Researcher: The target is an ATP-binding protein from Actinomycetes: MEIKIGVRHIGRELNVETEESAEEIEGSLRDALCTEGGIVVINATKGRRILLPAAQIAYLELATKHPRTVGFGFSGGSD

The starting nanobody, numbered sequentially, is: QVQLVETGGGLVQAGGSLRLSCVASGGTFIIFQMGWFRQAPGKERDFVAGIAWISSYEYYQDSVKGRFTISRDNAKNTVYLQMNSLKPEDTAVYYCKAKVSAPGNPLDNYFVWGRGTLVTVSS

Predicted structure:
């Protein structure tokens, strides 16, 4: 799954590939937001870990069901 | 070494119910998340349900919402999956997954998988 990460005060979007599900990433964010000084840990591919202070995250965009390279409506519009 | 053991799989008729259990054991560890994945024959292993440790927030794949309920018993390091209104398409090997760490190093977390338990739903 590809994750796009927006960080406060930084215009560049980060792109991260993970084997974690969208639901698992949401859970990590919710737990971090419940914790003072909480940190989201994303286990990326190729042994990388991305550590995000929850207070500095502007948004996470989670890709869920789309094929890697196709646009809207490629396979007849199914999700 | 943290180990996950699933129990509760079996054969059930469509419309029936099963309850899966997964026990985490093996020394001292912190659990961050526990959940269930399933793999049907010829398909990839897919997420089913999970629970976040601190918030207790529950997550479900859309196809199981309203039919499956995840819960946990922190004292026993156990997660449960109550599966109701079972359909033949729910037939799969169900795997427990946990995100854990050593107590002194919580940012160095890793995943552990169970061996799986077979659920067969007959028509």
């Amino acid at each position: 799954m590809e994750i796009k990460i927006g960080v406060r005060h930084i215009g560049r979007e980060l792109n991260v590939e993970t084997e974690e599900s969208a639901e698992e990433i949401e859970g990590s964010l919710r737990d971090a937001l419940c914790t003072e000084g909480g940190i989201v840990v994303i286990n990326a591919t190729k042994g990388r870990r991305i550590l995000l202070p929850a207070a500095q995250i502007a948004y996470l965009e989670l890709a869920t069901k789309h094929p890697r390279t196709v646009g809207f409506g490629f396979s007849g519009g199914s999700d | 070494q943290v180990q996950l053991v699933e129990t509760g799989g079996g054969l059930v008729q469509a419309g029936g119910s099963l309850r899966l259990s997964c026990v985490a054991s093996g020394g001292t560890f912190i659990i961050f998340q526990m959940g269930w994945f399933r793999q049907a024959p010829g398909k990839e292993r897919d997420f089913v349900a999970g629970i976040a440790w601190i918030s207790s927030y529950e997550y479900y794949q859309d196809s199981v919402k309203g039919r499956f309920t995840i819960s946990r018993d922190n004292a026993k390091n156990t997660v449960y999956l109550q599966m109701n209104s079972l359909k033949p398409e729910d037939t799969a090997v169900y795997y427990c997954k946990a995100k854990v760490s050593a107590p002194g190093n919580p940012l160095d977390n890793y995943f552990v998988w169970g061996r799986g338990t077979l659920v067969t739903v007959s028509s």

Modeller: All structures and binding effects here are computed, not measured.

Researcher: What does Ser55→Tyr do in the nanobody's CDR2? Serine's side chain and backbone both hydrogen-bond to the target's Asp31.

Modeller: It is predicted to impair binding. No reliable pose emerges, so the new contacts are unknown.

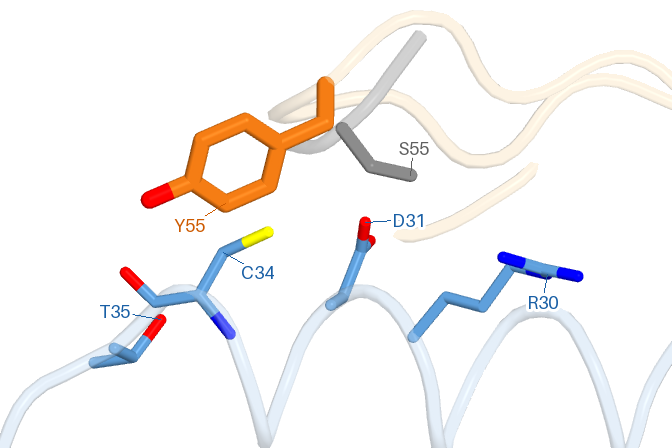
Ser55→Tyr overlaid on the earlier pose near Arg30 and Asp31, with the old side chain gray, the new orange and target residues blue. The close-ups each come from a single predicted structure, whose polar contacts are dashed; the text follows the consensus of the predictions, so the two can differ.

Researcher: And Gln33→Tyr + Asn109→Leu? Gln33, in CDR1, hydrogen-bonds to the target's Ser28 and Glu24 backbone; Asn109, in CDR3, to its Asn43.

Modeller: The calculation disfavors this candidate, again without a trustworthy pose. Both edits replace hydrogen-bonding amides, but neither can be blamed individually.

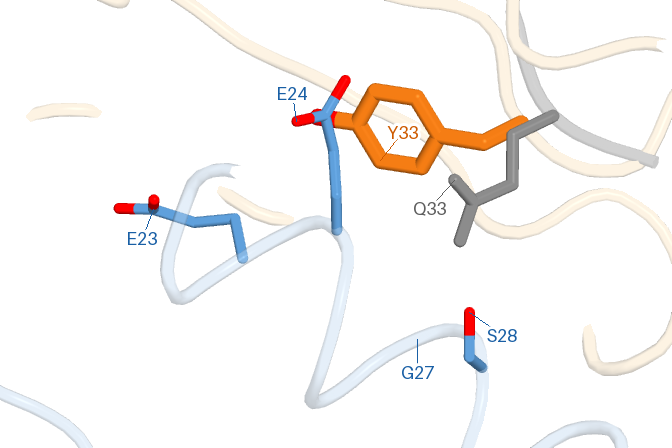
Gln33→Tyr beside the target's Glu24 and Ser28.

Researcher: What about Asp108→Arg in CDR3, where aspartate rests against the target's Arg49?

Modeller: Predicted affinity increases, and this becomes the parent sequence. Arg108 lies against Arg49 despite their like charges, and our Lys99 loses its hydrogen bond to the target's Val41 backbone. These contacts don't explain the gain.

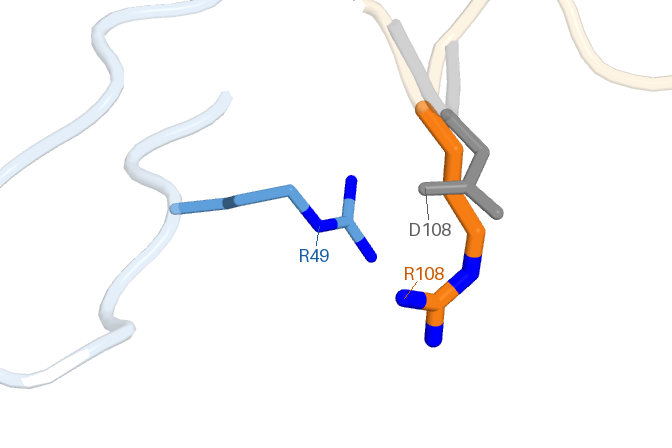
Asp108→Arg beside the target's Arg49.

Researcher: From there, Arg108→Trp + Asn109→Ser? The old residues meet the target's Arg49 and Asn43, respectively.

Modeller: The modelled interaction gets weaker. Trp108 packs against Arg49 without the charge repulsion, but Ser109 only grazes the target, so its lost hydrogen bond may matter.

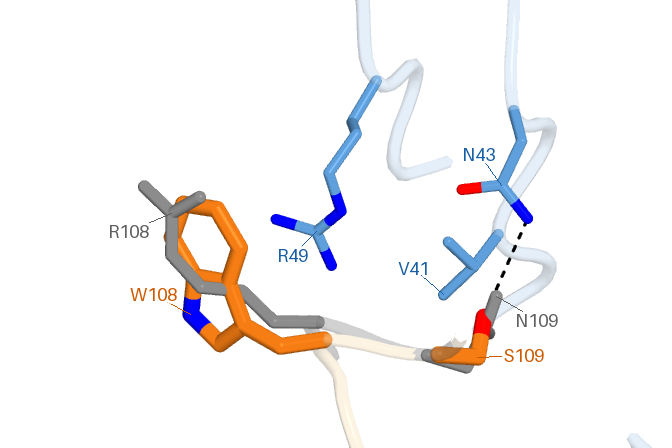
Arg108→Trp + Asn109→Ser near the target's Val41, Asn43 and Arg49.

Researcher: And Asn109→Ser alone, at that hydrogen bond to the target's Asn43?

Modeller: It also ranks lower, so tryptophan isn't needed to explain the previous drop. Serine seems too short to engage the target's Val41 or Asn43. Our Lys99 also trades its bond to the target's Ser28 for one to Val41.

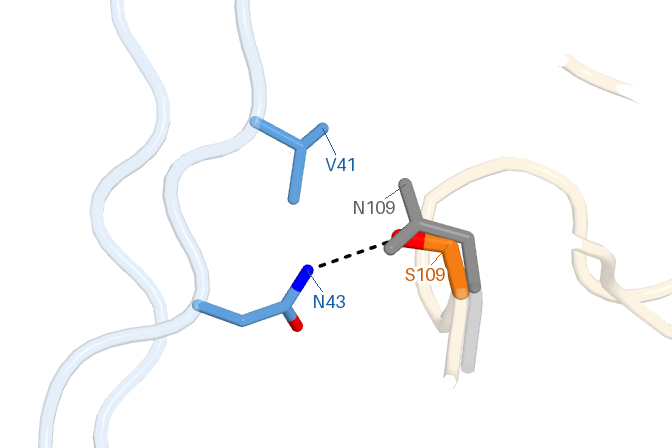
Asn109→Ser near the target's Val41 and Asn43.

Researcher: How does Ser55→Tyr fare in this parent sequence? Besides bonding to the target's Asp31, serine now packs against it and Arg30.

Modeller: Predicted affinity decreases sharply. Tyrosine touches the target's Asp31 and Cys34, but both hydrogen bonds vanish, as does our Trp53's backbone bond to Asp31. The ring probably pushes the loop away from this helix.

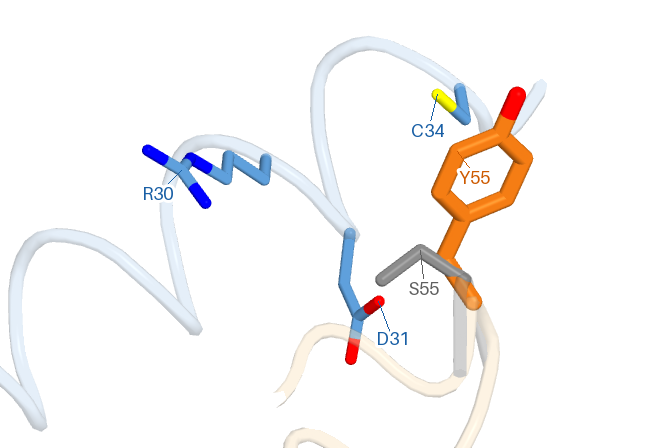
Ser55→Tyr near the target's Arg30, Asp31 and Cys34.

Researcher: What of Lys97→Tyr in CDR3? Lysine packs against the target's Glu24 and forms a salt bridge with it.

Modeller: The modelled interaction gets much weaker. Tyrosine hardly reaches Glu24. Our Phe111 picks up contact there, but apparently cannot substitute for a positive charge.

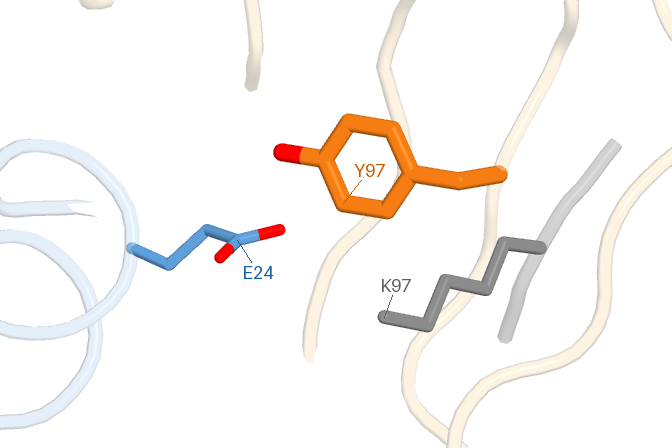
Lys97→Tyr beside the target's Glu24.

Researcher: Suppose Asn109→His replaces the amide bonded to the target's Asn43?

Modeller: The ranking is about unchanged, so asparagine stays. Histidine packs against the target's Val41 and bonds to Asn43 through its own backbone, which plausibly compensates.

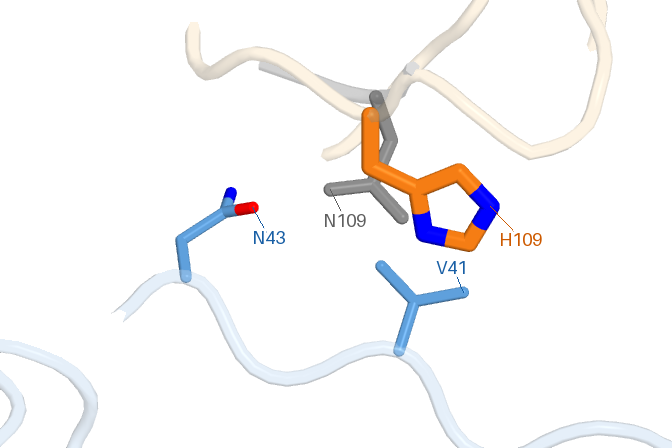
Asn109→His near the target's Val41 and Asn43.

Researcher: And Ser55→Glu, where serine contacts the target's Arg30 and hydrogen-bonds to Asp31?

Modeller: The calculation strongly disfavors it. Glutamate keeps the backbone bond and touches the target's Cys34, but loses the side-chain bond and brings negative charge near Asp31. Taken with tyrosine, this suggests the site needs a small hydrogen-bond donor.

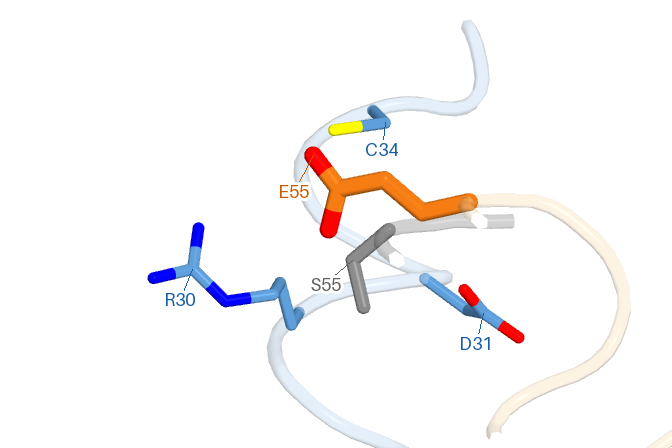
Ser55→Glu near the target's Arg30, Asp31 and Cys34.

Researcher: What happens with Ala52→Tyr? This CDR2 alanine sits against the target's Gly27.

Modeller: The candidate ranks lower. Tyrosine touches the target's Gly27 and Arg30 and hydrogen-bonds to its Glu23 backbone, but the pose shifts and our Ser55 stops packing against Asp31. The ring is probably too large for such a close approach.

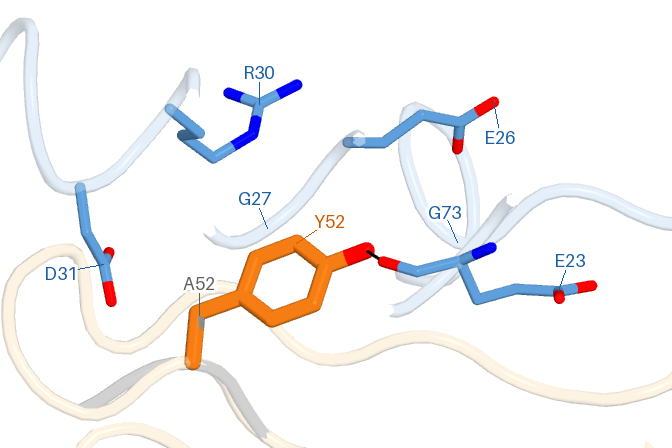
Ala52→Tyr near the target's Glu23, Gly27 and Arg30, with the old binder overlaid on the new pose.

Researcher: And Ile54→Phe in CDR2? Isoleucine packs against the target's Asp31 and bonds to it through the backbone.

Modeller: This is predicted to impair binding. Phenylalanine keeps both interactions, so the contacts offer no explanation.

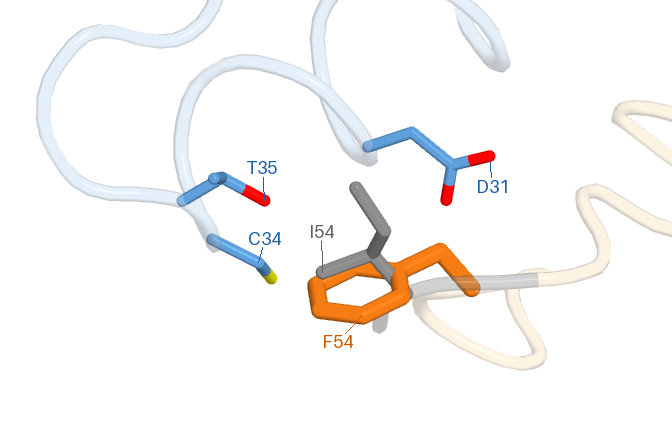
Ile54→Phe near the target's Asp31, Cys34 and Thr35.

Researcher: How about Ala52→Leu + Ile54→Leu, at the residues touching the target's Gly27 and Asp31?

Modeller: Predicted affinity decreases greatly. Leu52 contacts the target's Gly27, Arg30 and Asp31, but Leu54 has no lasting contact, and our Trp53 loses its bond to Asp31. Bulk at 52 may displace the loop, though the edits aren't separated.

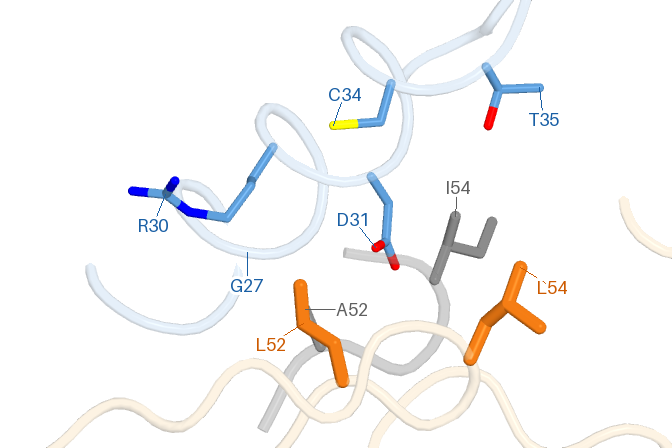
Ala52→Leu + Ile54→Leu near the target's Gly27, Arg30 and Asp31.

Researcher: And Ala52→Asn + Ile54→Ala, at those same contacts with the target's Gly27 and Asp31?

Modeller: Predicted binding is essentially level, and the parent sequence stays. Position 54 and Trp53 lose their hold as before, but Asn52 hydrogen-bonds to the target's Asp31 and Gly27 backbone. Asparagine is about leucine's size, so its polar bonds may make the difference.

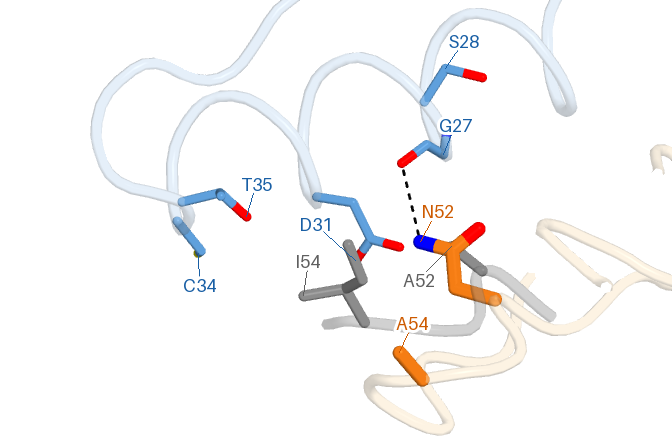
Ala52→Asn + Ile54→Ala near the target's Gly27, Ser28 and Asp31.

Researcher: What does Asn109→Thr do where asparagine bonds to the target's Asn43?

Modeller: It ranks about equally and isn't kept. Threonine bonds to Asn43 through both side chain and backbone, and packs against the target's Val41. Its extra methyl may supply the contact that serine lacks.

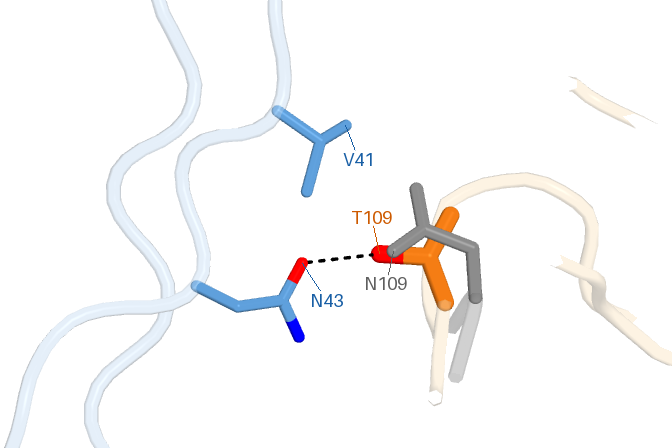
Asn109→Thr near the target's Val41 and Asn43.

Researcher: Consider Trp53→Phe + Tyr59→Arg, both in CDR2. Trp53's backbone bonds to the target's Asp31, and Tyr59 lies against its Glu23.

Modeller: The pair is predicted to improve binding and becomes the parent sequence. Both contacts persist, while our Gln33 gains packing with the target's Gly27, and framework Phe37 with its Ser21. Arginine may suit the acidic helix, although no salt bridge appears and either edit could contribute.

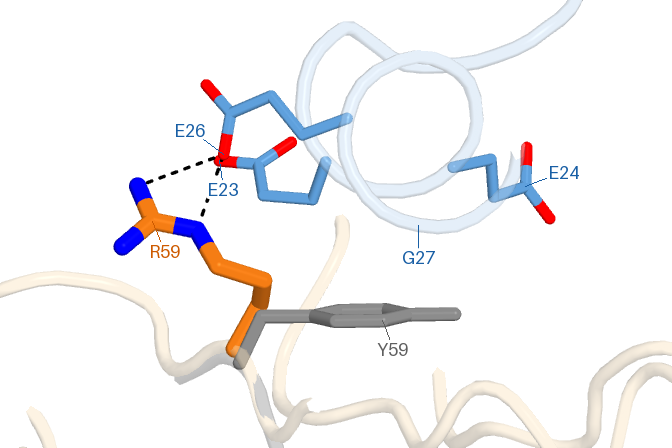
Tyr59→Arg near the target's Glu23, Glu24 and Glu26.

Researcher: Then Arg59→Tyr + Gly104→Ser? Arg59 touches the target's Glu23, while Gly104 in CDR3 has no persistent contact.

Modeller: The modelled interaction gets weaker. Tyr59 packs against the target's Glu23 and Glu24, and Ser104 stays unengaged, but the contacts just gained by our Gln33 and Phe37 disappear. That points to Arg59 being useful, though replacing glycine could also alter the loop.

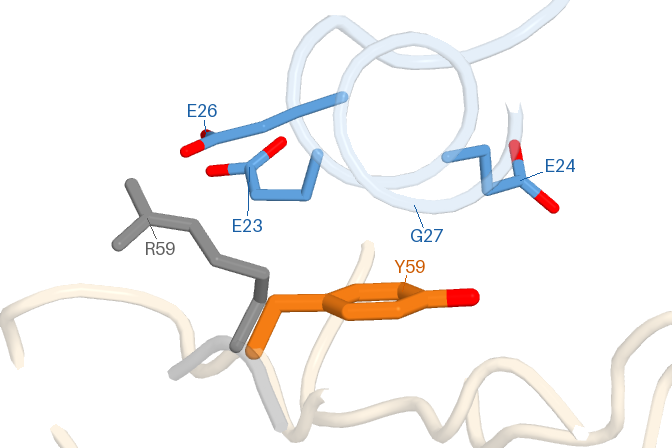
Arg59→Tyr near the target's Glu23, Glu24 and Glu26.

Researcher: And Tyr57→Ser, where the CDR2 ring lies against the target's Arg30?

Modeller: Predicted affinity barely moves, so tyrosine stays. Serine still touches Arg30, and our Arg59 gains contact with the target's Glu26. The ring seems dispensable.

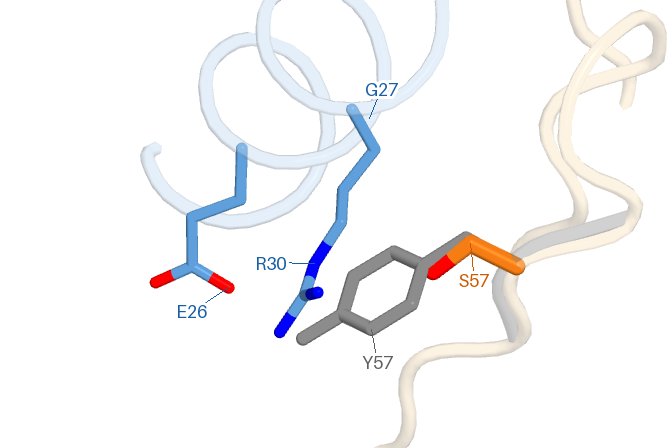
Tyr57→Ser near the target's Glu26 and Arg30.

Researcher: Which design comes out best overall?

Modeller: The one carrying Trp53→Phe + Tyr59→Arg + Asp108→Arg. It ranks far above the start, with a moderately confident predicted interface: QVQLVETGGGLVQAGGSLRLSCVASGGTFIIFQMGWFRQAPGKERDFVAGIAFISSYERYQDSVKGRFTISRDNAKNTVYLQMNSLKPEDTAVYYCKAKVSAPGNPLRNYFVWGRGTLVTVSS

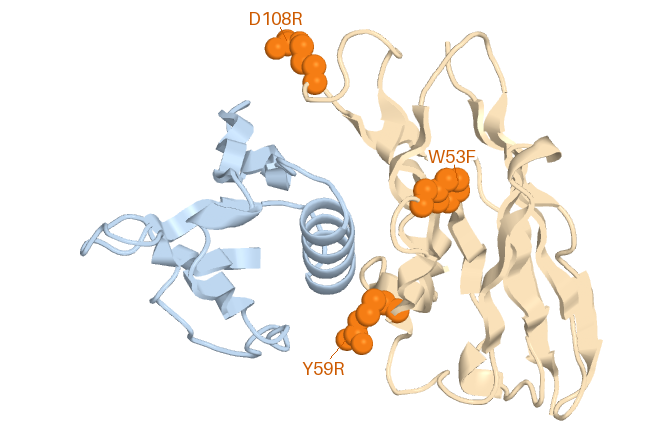
The whole final complex, with the target pale blue, the binder pale orange and the changed side chains as orange spheres.

Researcher: What does this target want from a binder?

Modeller: The predictions favor a close, polar fit along the target's helix from Glu23 to Asp31. Its Asp31 takes backbone hydrogen bonds from binder positions 53 to 55 and a side-chain bond from a small Ser55. Alanine at binder position 52 suits the target's Gly27, and asparagine is tolerated alongside Ala54.

Positive charge is favored too. The binder's Lys97 pairs with the target's Glu24, and Lys99, never varied, with Glu20. Arg59, introduced with Phe53, sits by the target's Glu23, while Arg108 beats aspartate for unclear reasons. On the target's strands, binder position 109 accepts asparagine, histidine or threonine, each bonding to Asn43.

The calculation disfavors large hydrophobic side chains at binder position 52, phenylalanine at 54, tyrosine or glutamate at 55, tyrosine at 97 and serine at 109.